Interviewer: The target is a DUF504 domain-containing protein from Thermofilum sp.: MPSNPLRDLFNRILWDPSIDPSEIIVCYVSRGAPGDREEFYGAQILKVWSRGVDVNIGGKRKYVPFHRIILVKNVKKGKILFKSPRLV

The starting binder is a nanobody, numbered sequentially rather than by an antibody scheme: QVQLVESGGGLVQAGGSLRLSCAASGSISILLWMGWYRQAPGKERELVAAILSNGDSTYYADSVKGRFTISRDNAKNTVYLQMNSLKPEDTAVYYCAAKAKIGVKEYWGQGTQVTVSS

Structure prediction before any mutation:
Amino acid sequence: MPSNPLRDLFNRILWDPSIDPSEIIVCYVSRGAPGDREEFYGAQILKVWSRGVDVNIGGKRKYVPFHRIILVKNVKKGKILFKSPRLV
Amino acid sequence: QVQLVESGGGLVQAGGSLRLSCAASGSISILLWMGWYRQAPGKERELVAAILSNGDSTYYADSVKGRFTISRDNAKNTVYLQMNSLKPEDTAVYYCAAKAKIGVKEYWGQGTQVTVSS
């Protein structure tokens, strides 16, 4: 069974009750944003798809594909949960 | 502050169905998800199913996939667990639960007994 590490990670962030989703920050490539990067918190996730997530950003539903995700970290604990193997 | 009230438990023969309800009241806008845990005697409590309060994603434990369905009625702030093809192994106290968006705070109902006879 093929799995995507980001799909598994985001499902854990949502459903593992020991995880505080407000401590999880996700950085992704977003052309036009300052530095071509934007972020969202784990608590903003609306749906986990096989290859991306829907996120509530400013009251709007936005799809972020996994290939644009640079970094997932727990900012309170200082832990990196995912880092892109490529700097794209 | 959130209060959860579940209903719909009971005694049912194997192969039968039950529908659990959980109505939420209070500061419900702080919730990330609502769902159910279950605990059988001598076993650890397990998360059975959950649904995001403001999204479409659901969770199901492997032991209930294909048999249980969670759904939400936003107008009533109520979550439903449809339990089909029930087995004696599903016998447990089922607790409605909700998790906050911030922190690890969970809210709990009083529990409802589900007993599946062979």

How does it sit?

Designer: The binder's Trp33, Ala50, Leu52, Ser57 and Tyr59 gather around the target's helical Trp15. In CDR2, Asp56 makes a backbone hydrogen bond with target Leu46 and a salt bridge with target Arg61, both on strands. CDR3 follows the target from Pro17 to Ser22. All structures and outcomes here are computed predictions, with no binding measured.

Interviewer: Taking that as the parent sequence, what about isoleucine 51 to tyrosine, aspartate 56 to methionine and lysine 101 to phenylalanine?

Designer: The modelled interface deteriorates sharply, leaving no reliable placement. Methionine cannot keep the salt bridge to target Arg61. The other two positions only brushed the target, but may share the blame.

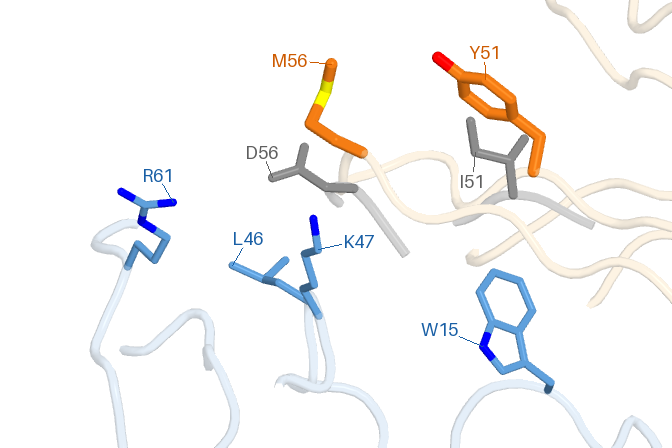
Aspartate 56 to methionine and isoleucine 51 to tyrosine, old side chains gray and new orange, with target Trp15, Leu46 and Arg61 in blue. The close-ups each come from a single predicted structure, whose polar contacts are dashed; only those that persist from model to model count as bonds in the text.

Interviewer: And leucine 52 to phenylalanine, glycine 103 to lysine and valine 104 to leucine?

Designer: They are predicted to impair binding severely. Leu52 lay against target Leu14, Trp15 and Leu46, while Gly103 and Val104 met target Asp20. Every replacement is larger, so crowding is plausible, though no dependable structure shows it.

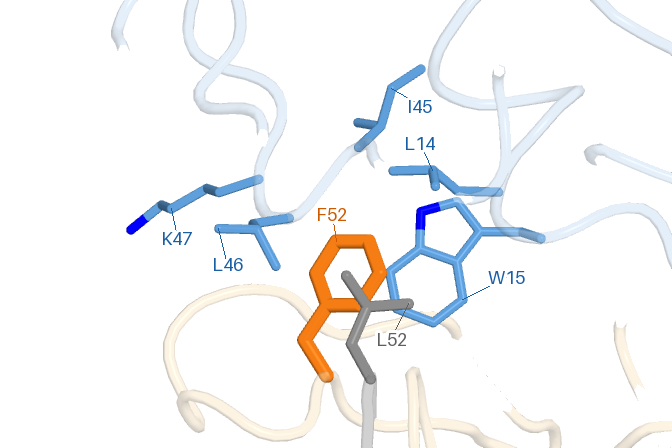
Leucine 52 to phenylalanine, with target Leu14, Trp15 and Leu46.

Interviewer: What about isoleucine 28 to valine, leucine 32 to phenylalanine and lysine 101 to leucine?

Designer: The modelled interface improves, and this becomes the parent sequence. In CDR1, Phe32 rests against target Leu14, Pro21 and Ala43, which leucine only grazed. Binder Ser57 also gains a backbone bond with target Leu46, while positions 28 and 101 still make little or no contact. The broad ring probably fills that nonpolar patch better, though its effect is not isolated.

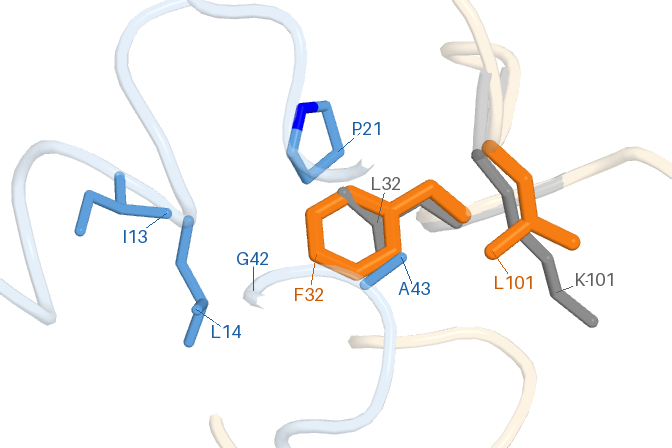
Leucine 32 to phenylalanine and lysine 101 to leucine, with target Leu14, Pro21 and Ala43.

Interviewer: Serine 57 to lysine, alone?

Designer: It is predicted to impair binding greatly. Serine's backbone paired with target Leu46, but the mutant finds no convincing position. A long, positive side chain may fit poorly near target Lys47.

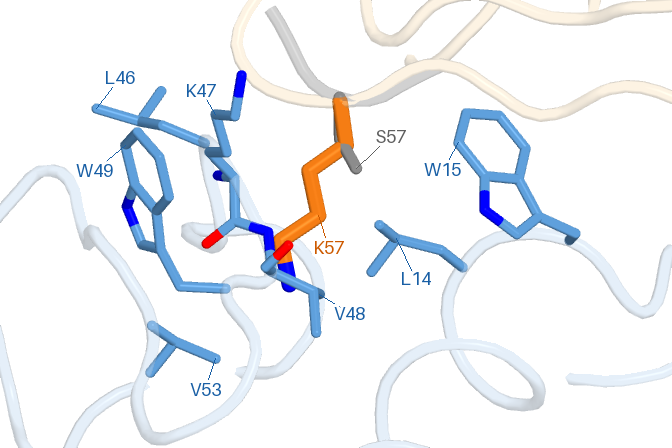
Serine 57 to lysine, overlaid on the parent's pose, with target Trp15, Leu46 and Lys47.

Interviewer: How about aspartate 56 to lysine, lysine 99 to tryptophan and isoleucine 102 to asparagine?

Designer: The modelled interface deteriorates badly, and the pose becomes uncertain. Lys56 would face a like charge in target Arg61. Tryptophan may also fail to replace Lys99's hydrogen bonds to the target backbone at Asp16 and Ile19. Ile102 had little contact to lose.

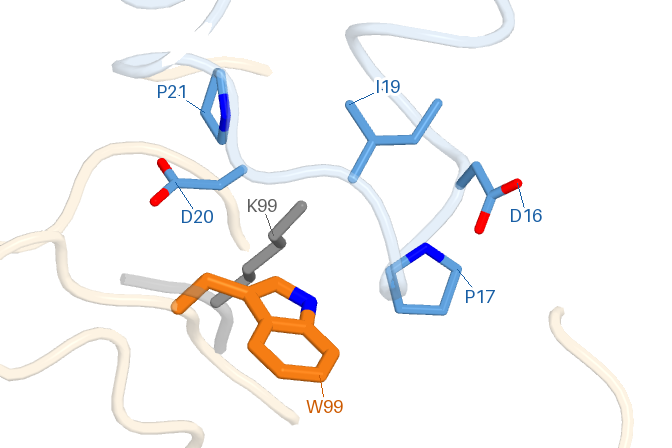
Lysine 99 to tryptophan, overlaid on the parent's pose, with target Asp16, Pro17 and Ile19.

Interviewer: And aspartate 56 to methionine by itself?

Designer: That alone is predicted to impair binding severely, with no settled pose. Methionine could still offer a backbone bond to target Leu46, so the likely loss is the carboxylate that pairs with target Arg61.

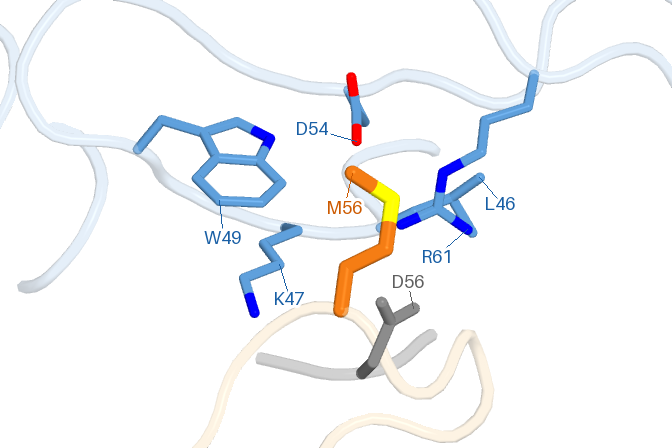
Aspartate 56 to methionine, overlaid on the parent's pose, with target Leu46, Lys47 and Arg61.

Interviewer: What do isoleucine 102 to valine and valine 104 to threonine do?

Designer: They are predicted to improve binding, and both are kept. Position 102 stays peripheral. Thr104 retains target Ser18 and Asp20 and adds Ile19, while binder Glu106 now meets target Pro17. Threonine has valine's shape but carries a hydroxyl, which may suit this fairly polar loop, though either mutation could be responsible.

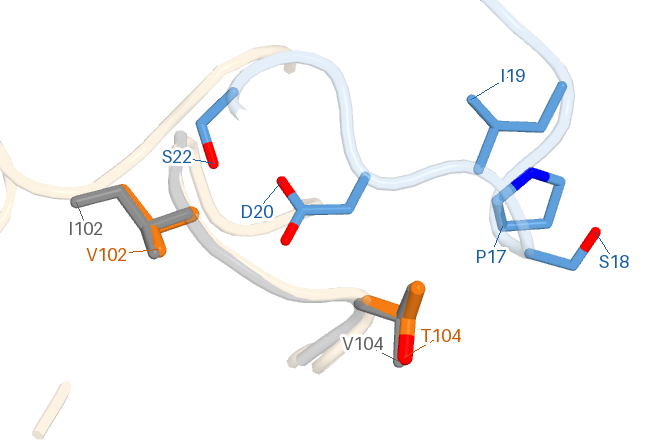
Valine 104 to threonine and isoleucine 102 to valine, with target Ser18, Ile19, Asp20 and Ser22.

Interviewer: Leucine 52 to valine with glycine 55 to alanine?

Designer: The modelled interface deteriorates. The shorter Val52 no longer reaches target Leu46. Ala55 does, and CDR3 gains contacts, but binder Asp56 and Ser57 lose their backbone bonds to that leucine. This pairing seems to matter more than the gains.

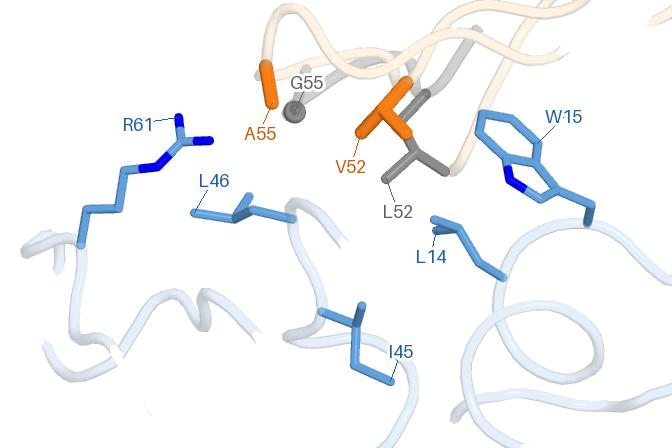
Leucine 52 to valine and glycine 55 to alanine, with target Leu14, Trp15 and Leu46.

Interviewer: What of phenylalanine 32 to valine, aspartate 56 to threonine and serine 57 to proline?

Designer: Together they are predicted to impair binding heavily, and no credible complex forms. The ring against target Pro21 and the charge facing target Arg61 both go, and proline cannot donate a backbone hydrogen bond. Any of these could contribute.

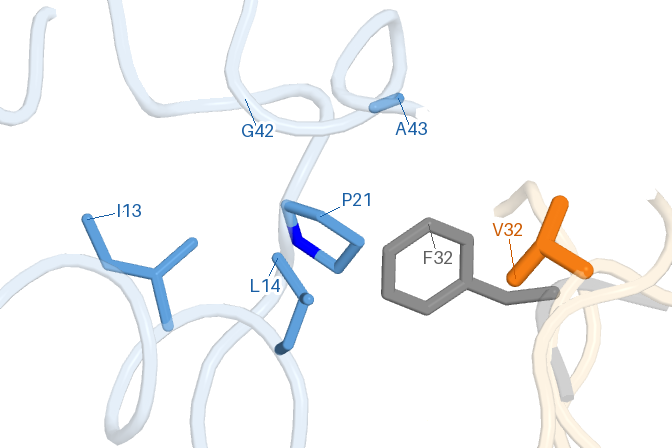
Phenylalanine 32 to valine, overlaid on the parent's pose, with target Leu14, Pro21 and Ala43.

Interviewer: Aspartate 56 to valine, plus valine 102 to leucine?

Designer: The modelled interface deteriorates steeply, to the point where placement is unreliable. Since Val102 only skimmed the target, the missing salt bridge to target Arg61 is the likelier cause.

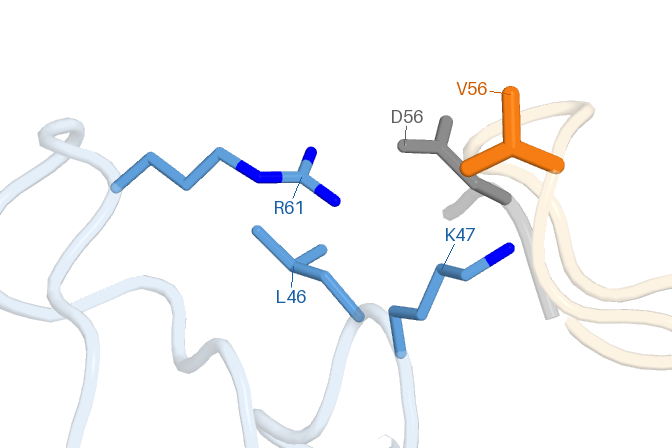
Aspartate 56 to valine, overlaid on the parent's pose, with target Leu46, Lys47 and Arg61.

Interviewer: How does serine 57 to aspartate fare?

Designer: It is predicted to improve binding and joins the parent sequence. Asp57 keeps serine's contacts with target Trp15 and Leu46, adds target Leu14 and Lys47, and hydrogen bonds to target Val48's backbone. Binder Asp56 gives up its own contact with that lysine. A short, negative side chain may suit a spot with backbone donors and a positive neighbour, consistent with lysine's poor showing here.

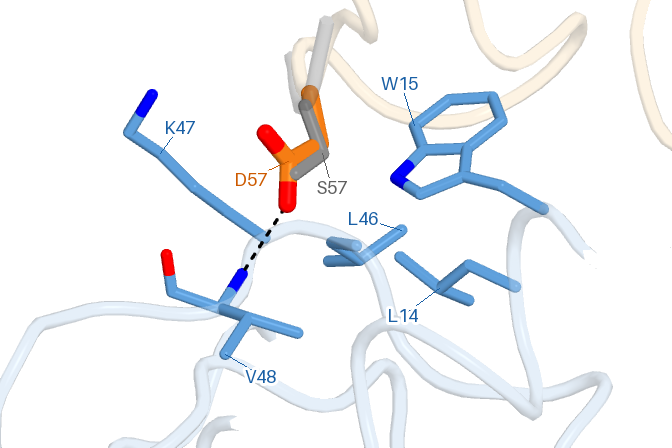
Serine 57 to aspartate, with target Trp15, Leu46, Lys47 and Val48.

Interviewer: And leucine 52 to isoleucine, aspartate 57 to tryptophan and glutamate 106 to glutamine?

Designer: The modelled interface deteriorates drastically, with no trustworthy pose. Tryptophan may be too bulky where aspartate bonded to target Val48. The other mutations could also disturb packing on target Trp15 and Pro17.

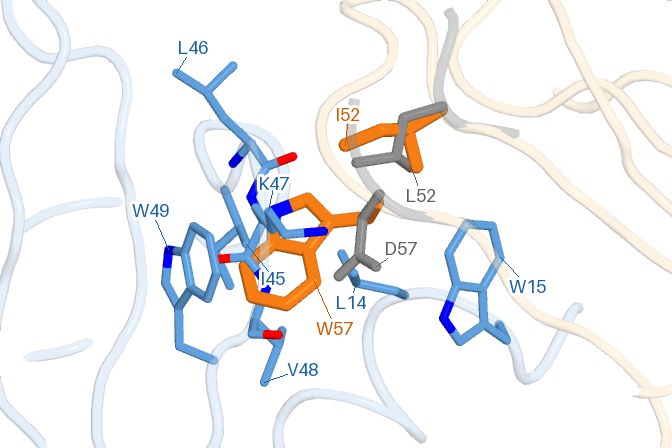
Aspartate 57 to tryptophan and leucine 52 to isoleucine, overlaid on the parent's pose, with target Trp15, Leu46 and Val48.

Interviewer: Tyrosine 59 to arginine with leucine 101 to tryptophan?

Designer: This pair is predicted to impair binding greatly, leaving the arrangement unresolved. Arginine removes a ring that lay against target Trp15, and tryptophan adds bulk where Leu101 hardly touched. Their effects cannot be separated.

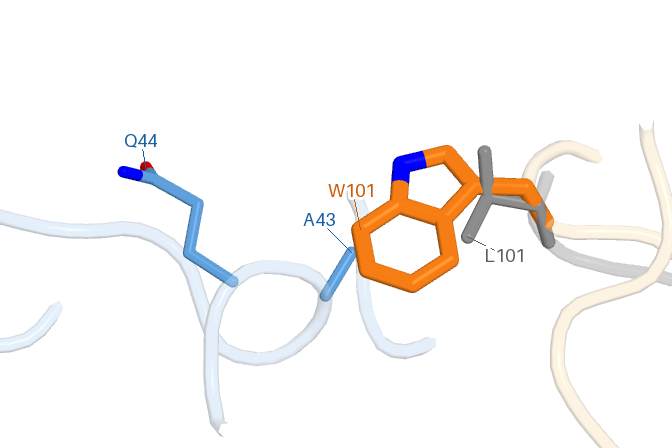
Leucine 101 to tryptophan, overlaid on the parent's pose, with target Ala43 and Gln44.

Interviewer: What about phenylalanine 32 to isoleucine and lysine 99 to glycine?

Designer: Here the modelled interface deteriorates severely and loses any clear pose. Isoleucine may cover target Leu14, Pro21 and Ala43 less well, and glycine has no side chain to reach target Pro17 or Ile19.

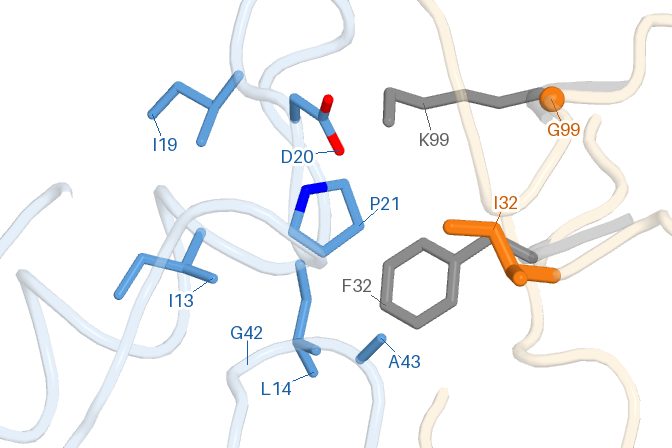
Phenylalanine 32 to isoleucine and lysine 99 to glycine, overlaid on the parent's pose, with target Leu14, Ile19 and Pro21.

Interviewer: Alanine 50 to isoleucine and glutamate 106 to phenylalanine?

Designer: They are predicted to impair binding sharply, and the mutant cannot be placed reliably. Ala50 already touched target Trp15, so isoleucine may crowd it. A ring at 106, beside target Pro17, could contribute too.

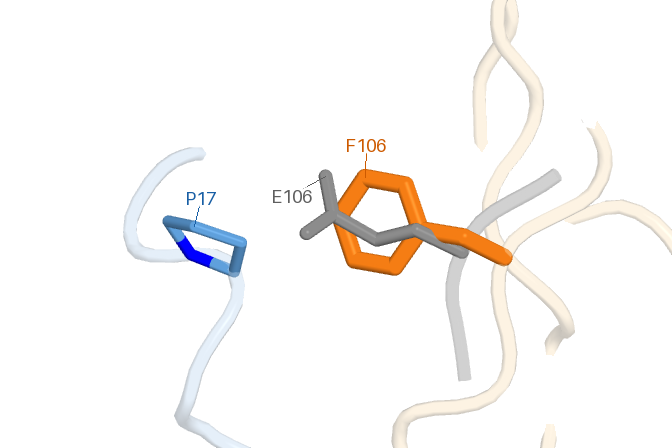
Glutamate 106 to phenylalanine, with target Pro17.

Interviewer: How about asparagine 54 to valine and threonine 58 to methionine?

Designer: The modelled interface is essentially unchanged, so the parent sequence stays. Before and after, these positions only graze target Leu46 and Trp15, respectively.

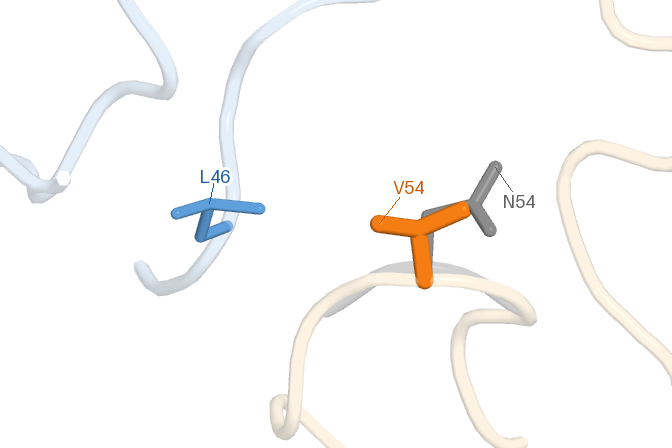
Asparagine 54 to valine, with target Leu46.

Interviewer: Leucine 52 to methionine, aspartate 56 to tryptophan and threonine 58 to methionine?

Designer: The modelled interface deteriorates greatly. Met52 still lies against target Trp15 and Leu46, and position 58 loses only a faint contact. Trp56, however, loses both the bond to target Leu46 and the bridge to target Arg61, probably the main cost.

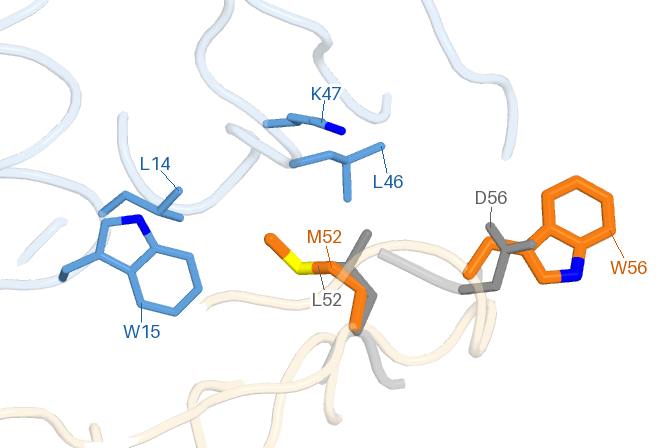
Leucine 52 to methionine and aspartate 56 to tryptophan, with the parent overlaid on the mutant's pose beside target Trp15, Leu46 and Lys47.

Interviewer: And asparagine 54 to arginine with glutamate 106 to valine?

Designer: These are predicted to improve binding, and both are carried forward. The contacts do not explain why: position 54 still only brushes target Leu46, and Val106 touches target Pro17 less than glutamate did.

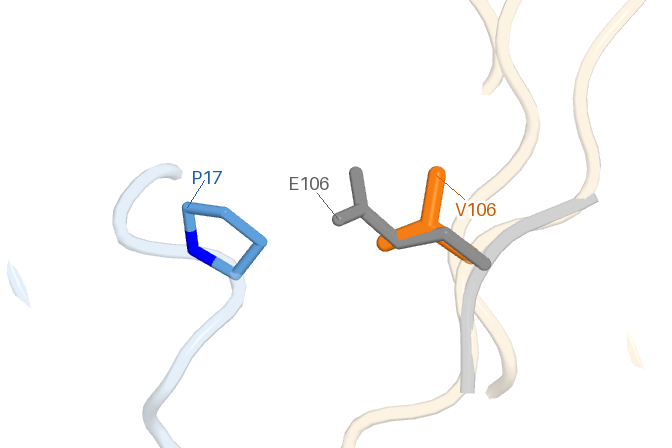
Glutamate 106 to valine, with target Pro17.

Interviewer: Which design comes out best overall?

Designer: That mutant, carrying Val28, Phe32, Arg54, Asp57, Leu101, Val102, Thr104 and Val106. Its interface is confidently modelled and much improved over the start: QVQLVESGGGLVQAGGSLRLSCAASGSVSILFWMGWYRQAPGKERELVAAILSRGDDTYYADSVKGRFTISRDNAKNTVYLQMNSLKPEDTAVYYCAAKALVGTKVYWGQGTQVTVSS

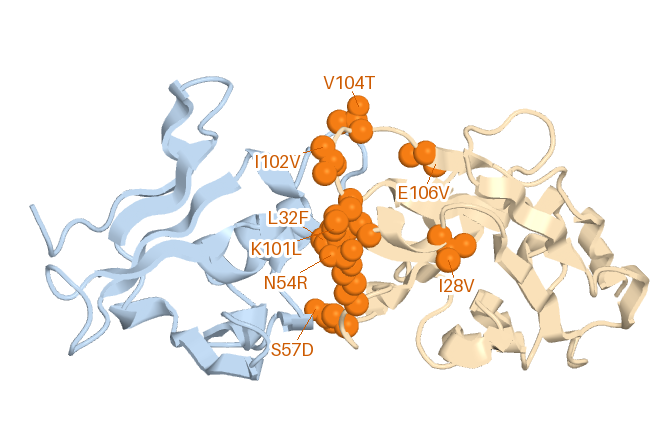
The final complex, target pale blue and binder pale orange, with side chains that differ from the start as orange spheres.

Interviewer: So what does this target want from a binder?

Designer: The predictions favor short, acidic side chains at 56 and 57, with both backbones paired to target Leu46, Asp56 bridging to target Arg61 and Asp57 bonding to target Val48. Single mutations support these choices directly.

The rest comes from combined mutations and contacts. The favored binder surrounds target Trp15 with aromatic Trp33 and Tyr59, small Ala50 and nonpolar Leu52, and lays Phe32 across target Leu14, Pro21 and Ala43. Along the target loop, it keeps Lys99 and Gly103 for hydrogen bonds, with a small, polar Thr104.

The predictions argue against removing the charge at 56, putting lysine at 57, loosening the backbone pairing, or adding bulk at positions already snug against target Trp15.